User: The target is acylphosphatase, a small enzyme that hydrolyzes acyl phosphates, and the binder is a nanobody.

Target sequence: MSYCRATIKCYGLVQGVGYRYYCNRSALAIGLTGWVKNCSDSTVELVVEGKRNNIEIILEELKIGPSSANVTKIDIKWGEYKNEFNGFEVRF

Starting nanobody: EVQLVESGGGLVQAGGSLRLSCVASGISIDRRMMAWYRQPPGNERDWVATIRNRFTVYADSVKGRFTVSRDNAKNTLYLQMNSLEPEDTATYYCWDLRSAIWGQGTLVTVSS

The two are predicted to dock like this:
């Protein structure tokens, strides 16, 4: 199982609804590293690194989100694993 | 109302085994991302294992010794702990990602 990197952009009602903390909990519970942040265009962006299958699992959780969120679209860009991160954090 | 109730903790000698149970109510555990965490005395909660359907992932410290599983008919999550070490002493918590609900915990004490 190979290690990968993904840049993920989440659209919909995803800011101000606990979505970044949902992403953080998901990533930590599946052993992914990287970060999540709110963007000025009202989207949420993640960069994650880890095993390909683990990233595919978190994508399913990101489509759901917390009950207060309404995720309408997720874009993903796959890339090479860089082992850049030492944990997973919420960025501001 | 979502509730998670852990059981199966106790005192065990090093090298021994225990099986923890987490009975859920108010949700179906099927297709949910659920996890076991543990809190050693005087320390923060540490992630142990996660399960979603047949997908499982483990912290390095427990790989090969612990197995997470579920029984959908009983709506119960399990943690089989083998080759226990004193460093495994902790209160073990069941956790559901979607609700962010924790159980009350079950204490595991491993004596040398």
């Amino acid at each position: 199982m190979s290690y990968c990197r993904a840049t993920i952009k989440c659209y919909g009602l995803v800011q101000g609804v606990g979505y970044r903390y949902y992403c953080n909990r998901s990533a930590l519970a599946i052993g992914l590293t990287g970060w999540v942040k709110n963007c000025s265009d009202s989207t949420v962006e993640l960069v994650v690194e880890g095993k390909r299958n683990n990233i595919e699992i978190i994508l399913e959780e990101l489509k759901i989100g917390p009950s207060s969120a309404n995720v309408t679209k997720i874009d993903i860009k796959w890339g090479e694993y860089k082992n850049e991160f030492n944990g997973f954090e919420v960025r501001f | 109302e979502v509730q998670l109730v852990e059981s199966g903790g106790g005192l065990v000698q090093a090298g021994g085994s225990l099986r923890l149970s987490c009975v859920a109510s108010g949700i179906s555990i099927d297709r949910r991302m659920m996890a076991w965490y543990r809190q050693p005395p005087g320390n923060e909660r540490d992630w142990v294992a996660t399960i979603r359907n047949r997908f499982t992932v483990y912290a390095d410290s427990v790989k090969g010794r612990f197995t997470v599983s579920r029984d959908n008919a009983k709506n119960t999550l399990y943690l089989q702990m083998n080759s226990l070490e004193p460093e495994d002493t902790a209160t073990y918590y069941c956790w559901d990602l979607r609700s962010a609900i924790w159980g009350q915990g079950t204490l595991v004490t491993v004596s040398s």

What is the site like?

Expert: It spans two helical stretches of the target, one carrying Tyr22, Arg25, Ser26, Ala29 and Ile30, the other Asn54, Ile57, Glu60, Glu61 and Ile64. Hydrophobic patches thus sit beside charged and polar groups. Numbering runs sequentially along each chain, not by an antibody scheme. All structures and binding effects here are computed, not measured.

User: What's the binding verdict on the first round's mutation, Met33→Leu in the nanobody?

Expert: Favorable: much stronger predicted binding. In CDR1, methionine rests against target Glu61, while leucine touches both Glu61 and Ile30. Binder Arg98 loses contact with target Tyr22. The branched, less flexible leucine may fit better between the helices, and it is carried forward.

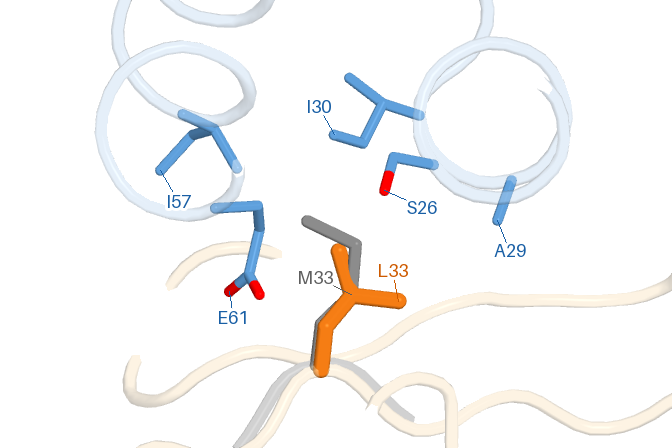
Met33→Leu near target Ile30 and Glu61, with the old side chain gray, the new one orange and target residues blue. In every panel, a dashed line is a polar contact in that particular model; the text counts only contacts that most of the models share.

User: Do Phe55→Asn and Ala100→Asn confer improved recognition of the target?

Expert: Yes, predicted recognition improves over the best design so far, and both are kept. In CDR2, Phe55 covers target Ile30, Asn54 and Ile57, whereas asparagine touches only Ile57. In CDR3, Asn100 reaches target Arg25, where alanine has no steady partner.

Elsewhere, binder Trp47 gains a hydrogen bond to the backbone of target Ala29, and binder Arg52 settles against target Glu61. However, binder Thr50 loses its packing against that alanine, and binder Lys63 nears the like-charged target Lys51. Neither mutation can be credited alone.

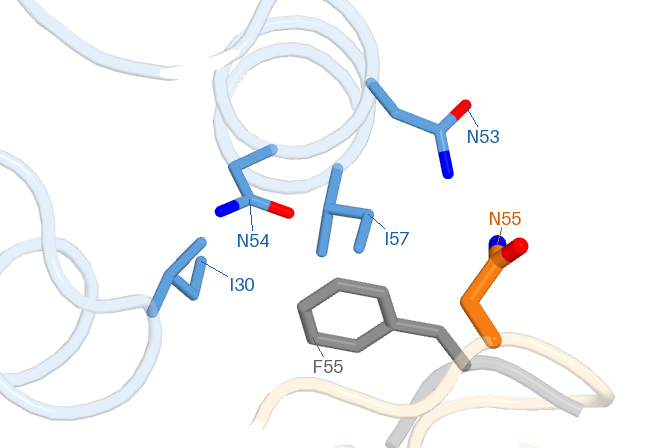
Phe55→Asn beside target Ile30, Asn54 and Ile57.

User: Does Asn100→Gln improve binding to the target?

Expert: No, it makes predicted binding much worse. Asparagine lies against target Arg25, but glutamine only grazes it. Both carry an amide, so the extra methylene probably puts that group out of place. Asn100 stays.

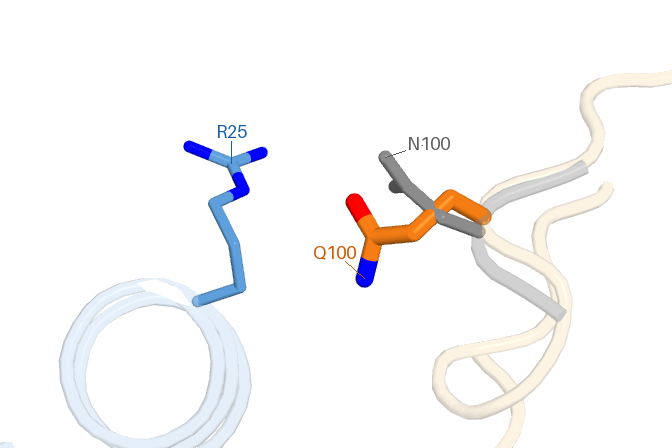
Asn100→Gln beside target Arg25.

User: Describe the binding consequence of Asn55→Asp with Leu97→Gly.

Expert: Decline. The predicted loss is large, so both are dropped. Aspartate keeps the contact with target Ile57 but adds a charge. In CDR3, Leu97 lies across target Tyr22, Arg25, Ser26 and Glu61, while glycine offers only a backbone hydrogen bond to Arg25. Binder Leu33, Thr50 and Arg98 gain contacts, apparently too little to offset the missing side chain, the new charge or both.

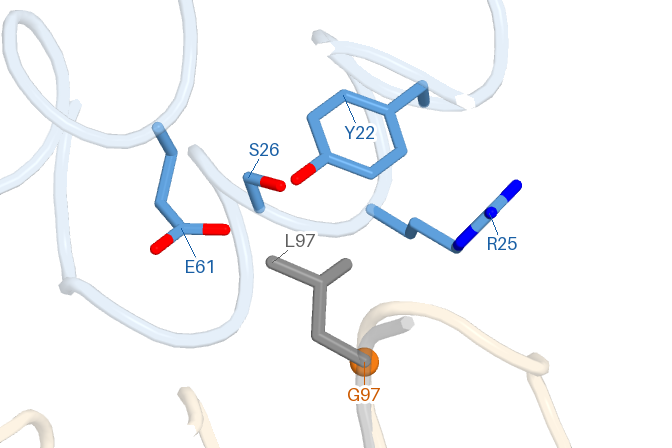
Leu97→Gly among target Tyr22, Arg25, Ser26 and Glu61.

User: Is Met34→Thr with Leu97→Asn harmful or helpful to the complex?

Expert: Helpful, by prediction, and this becomes the best design so far. Asn97 trades leucine's packing for hydrogen bonds to target Arg25, Ser26 and Glu61, plus a backbone hydrogen bond to Arg25. An amide both donates and accepts hydrogen bonds, which plausibly suits this polar patch. Binder position 34, in CDR1, has no steady target contact either way, though it could contribute indirectly.

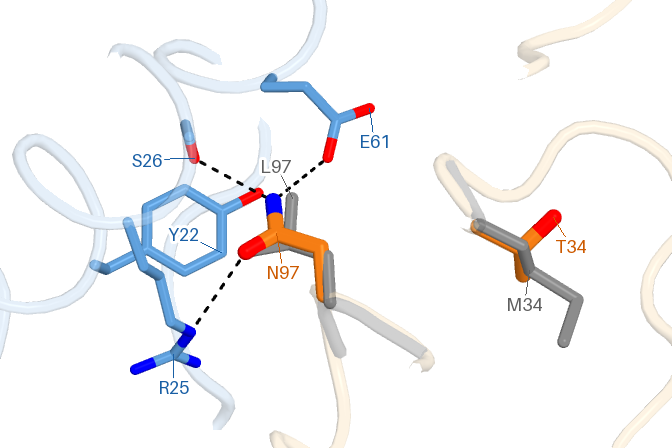
Leu97→Asn and Met34→Thr, with target Tyr22, Arg25, Ser26 and Glu61.

User: What's the binding verdict on Leu33→Gly with Asn97→Ser?

Expert: Unfavorable: much weaker binding is expected, and neither is kept. The variant cannot be placed reliably on the target, so its contacts are unknown. Glycine removes the side chain that meets target Ile30 and Glu61, and serine may be too short to reproduce asparagine's hydrogen bonds.

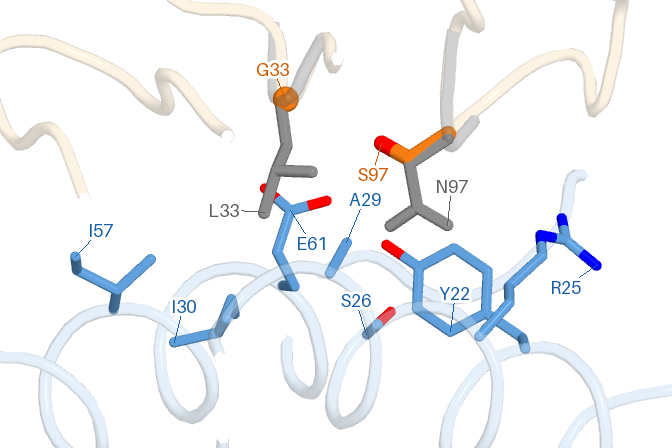
Asn97→Ser and Leu33→Gly laid onto the earlier design's pose, near target Arg25, Ser26, Ile30 and Glu61.

User: Do Asn55→Asp and Val57→Gly confer improved recognition?

Expert: No, predicted recognition worsens sharply, so both are discarded. Asp55 still touches target Ile57 and adds a hydrogen bond to target Asn53. Binder Val57, in CDR2, sits against target Ile30 and Asn54, and glycine loses both contacts. The lost packing is a plausible cause, but aspartate appears in an earlier setback too and may share responsibility.

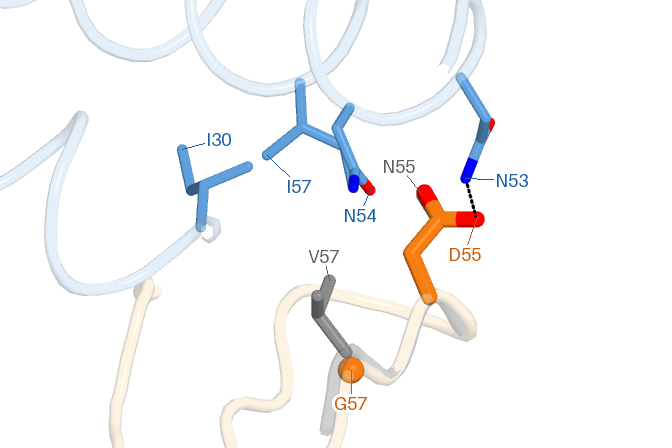
Asn55→Asp and Val57→Gly beside target Ile30, Asn53, Asn54 and Ile57.

User: Does Arg54→Ser improve binding to the target?

Expert: No, it's predicted to be roughly neutral. Neither side chain at this CDR2 position makes lasting contact with the target, which probably explains why size and charge matter so little. The binder keeps Arg54.

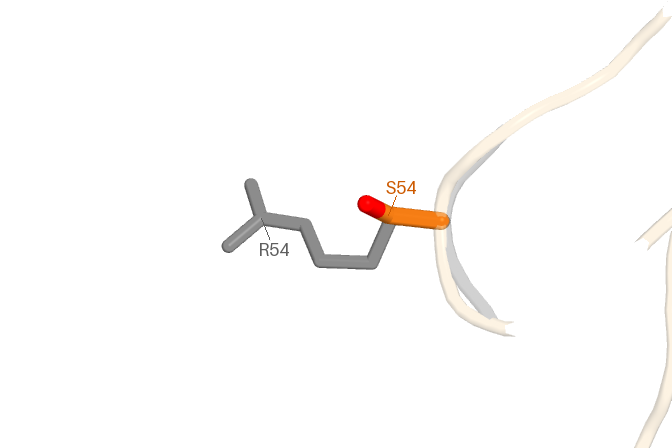
Arg54→Ser, with no target residue near enough to be drawn.

User: What is the binding consequence of Asn55→Tyr with Arg98→Ala?

Expert: Decline, and the predicted drop is steep. Tyrosine keeps the contact with target Ile57 and adds packing and a hydrogen bond with target Asn54. In CDR3, however, alanine gives up arginine's contact with target Ile64 and only brushes Tyr22 and Arg25. Binder Arg52 also stops packing against target Glu61. These losses may outweigh anything tyrosine adds, and neither mutation is kept.

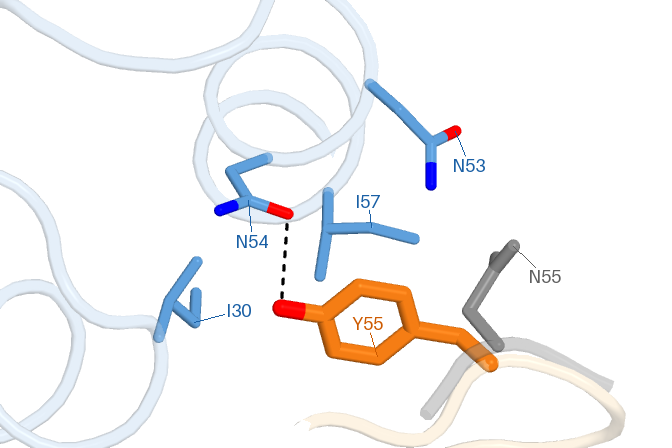
Asn55→Tyr beside target Ile30, Asn54 and Ile57.

User: Is Thr50→Asp with Arg98→Ile harmful or helpful to the complex?

Expert: Harmful, severely so in the prediction, and both are rejected. No trustworthy bound arrangement emerges, so only the old contacts offer clues. Thr50, in CDR2, hydrogen-bonds to the backbone of target Ala29, and a charged aspartate cannot donate a hydrogen bond as a hydroxyl does. Isoleucine may also lack arginine's reach to target Ile64.

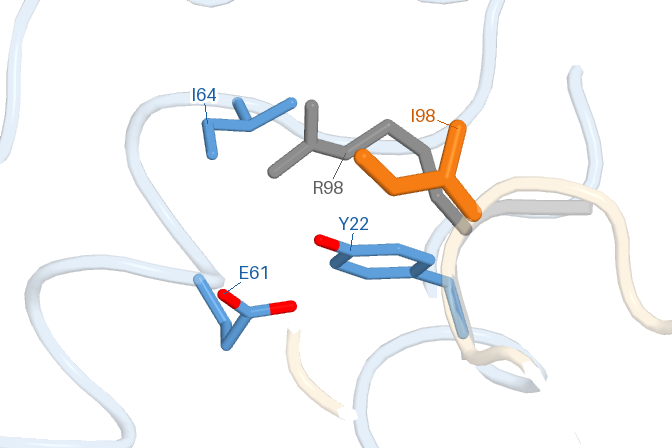
Arg98→Ile laid onto the earlier design's pose, near target Tyr22, Glu61 and Ile64.

User: What's the binding verdict on Arg52→Leu with Asn55→Met?

Expert: Unfavorable: far weaker computed binding. Arg52, in CDR2, lies along target Ile57, Glu60 and Glu61 and forms a salt bridge with Glu61. Leucine retains only the Ile57 contact. Methionine touches that same isoleucine, just as asparagine does, so losing arginine's charge and reach seems the likelier cause. The best design so far stands.

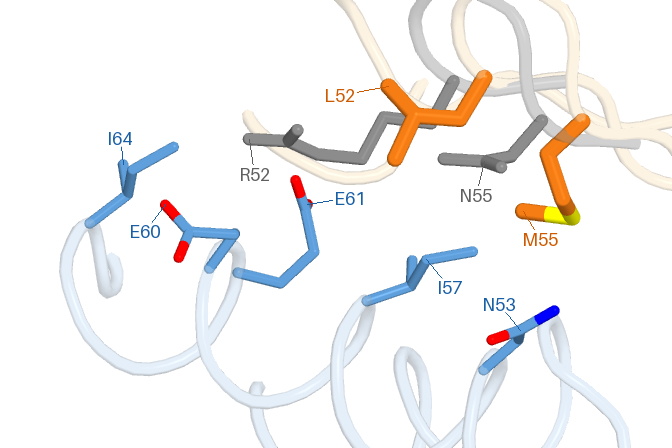
Arg52→Leu and Asn55→Met beside target Ile57, Glu60 and Glu61.

User: Do Leu33→Met and Asn97→Leu confer improved recognition?

Expert: No, modelled recognition worsens, so neither reversion is kept. Leu97 again covers target Tyr22, Arg25, Ser26 and Glu61, without asparagine's hydrogen bonds, which supports a polar preference there. Binder Thr50 gains a contact with target Ile30. Met33 now touches target Ile30 and Glu61 just as leucine does, so reaching Ile30 may not by itself explain the first round.

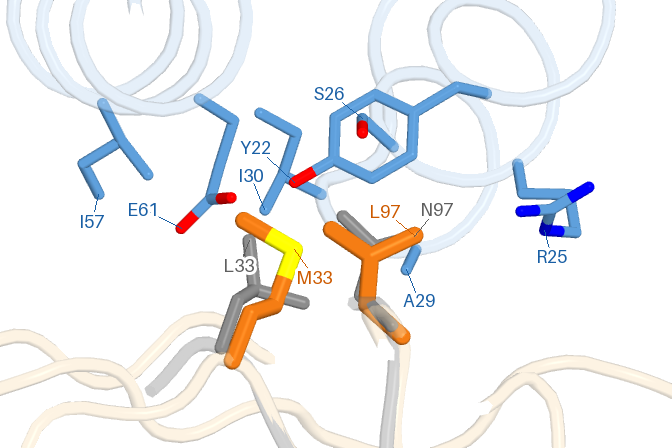
Asn97→Leu and Leu33→Met among target Arg25, Ser26, Ile30 and Glu61.

User: Does Thr50→Phe improve binding to the target?

Expert: No, it makes predicted binding far worse. The ring touches target Ala29, Ile30 and Ile57, but threonine's hydrogen bond to the Ala29 backbone disappears. This spot seems to suit a small hydroxyl-bearing residue better than hydrophobic bulk. Thr50 stays.

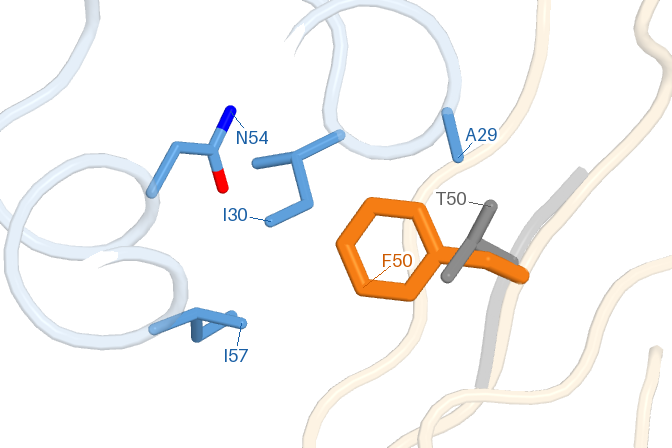
Thr50→Phe beside target Ala29, Ile30 and Ile57.

User: Describe the binding consequence of the Asn100→Asp variant.

Expert: None. Predicted binding is about the same, and Asn100 is retained. Aspartate has a similar shape, keeps the packing against target Arg25 and adds a salt bridge to it. The cost of stripping water from the charges may cancel their attraction.

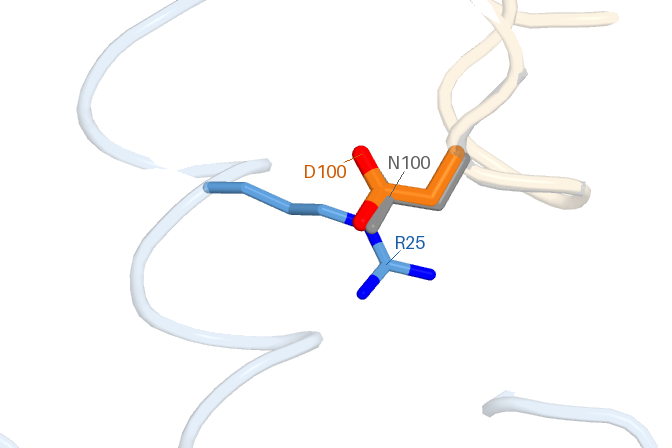
Asn100→Asp beside target Arg25.

User: Is Arg52→Lys with Asn97→Ser harmful or helpful to the complex?

Expert: Harmful, by a wide predicted margin, and neither is adopted. Lysine keeps arginine's contacts and adds a salt bridge to target Glu60. Serine retains the backbone hydrogen bond to target Arg25 and the bond to Ser26, but loses the side-chain bonds to Arg25 and Glu61. Binder Arg98 gains packing with target Tyr22 and hydrogen bonds to target Arg25 and Gly65. Serine's thinner network may matter, but the contacts don't readily explain so large a drop.

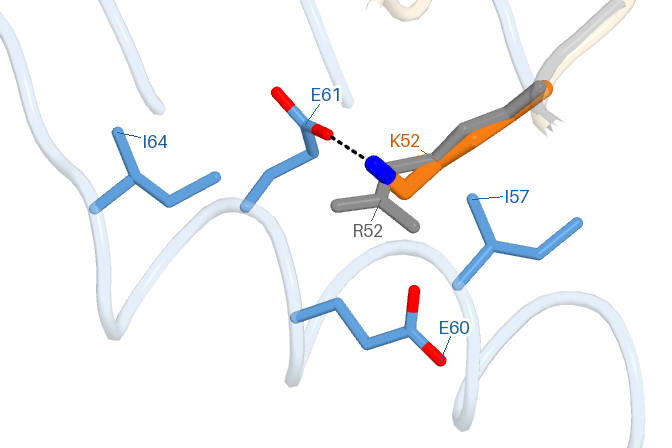
Arg52→Lys beside target Ile57, Glu60, Glu61 and Ile64.

User: What's the binding verdict on Leu33→Pro with Arg98→Lys?

Expert: Unfavorable: much weaker predicted binding, so both are dropped. The variant's placement is too uncertain to read contacts from. Proline restricts the backbone and may disturb the packing that leucine makes with target Ile30 and Glu61. Lysine preserves arginine's charge but perhaps not its fit against target Ile64.

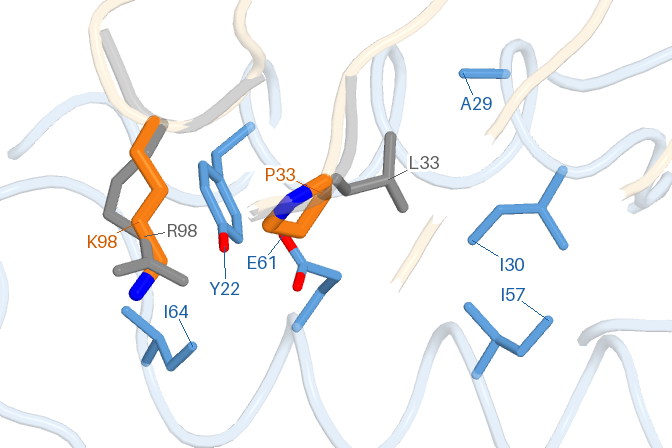
Leu33→Pro and Arg98→Lys laid onto the earlier design's pose, near target Tyr22, Ile30, Glu61 and Ile64.

User: Which design is best overall?

Expert: The one from the fifth round, carrying Met33→Leu, Met34→Thr, Phe55→Asn, Leu97→Asn and Ala100→Asn. It is predicted to bind far better than the starting nanobody, and its interface is modelled with confidence.

Final sequence: EVQLVESGGGLVQAGGSLRLSCVASGISIDRRLTAWYRQPPGNERDWVATIRNRNTVYADSVKGRFTVSRDNAKNTLYLQMNSLEPEDTATYYCWDNRSNIWGQGTLVTVSS

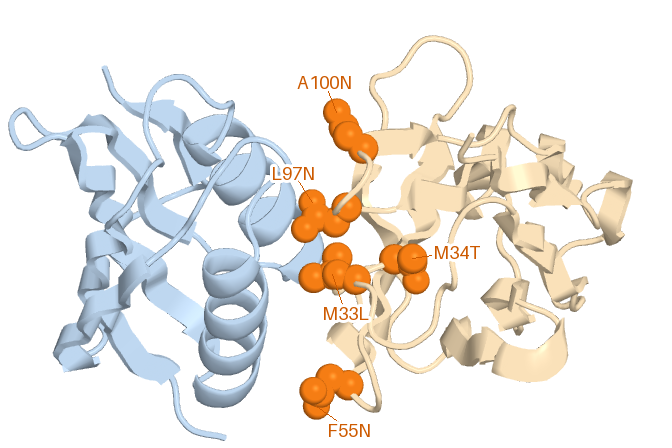
The whole final complex, with the target pale blue, the binder pale orange and side chains that differ from the start as orange spheres.

User: What does this target want from a binder?

Expert: The predictions favor compact hydrophobic packing around target Ile30 and well-placed polar groups nearby. Single mutations give the clearest support to three binder residues: Leu33 against target Ile30 and Glu61, Thr50 bonding to the backbone of target Ala29, and asparagine or aspartate at 100 beside target Arg25.

Paired mutations suggest the rest less firmly. They favor binder Asn97 linking target Arg25, Ser26 and Glu61, binder Arg52 pairing with target Glu61, and binder Asn55, Val57 and Arg98 against target Ile57, Ile30 and Ile64, respectively. Binder Trp47 and Trp95 both contact target Ala29 but are untested.

The predictions argue against an aromatic ring at binder position 50, a longer amide at 100, and designs that put glycine or proline in place of contacting side chains or replace Arg52 or Arg98. An extra contact or salt bridge does not guarantee better predicted binding, so choose side chains whose length, shape and hydrogen bonding match their spot.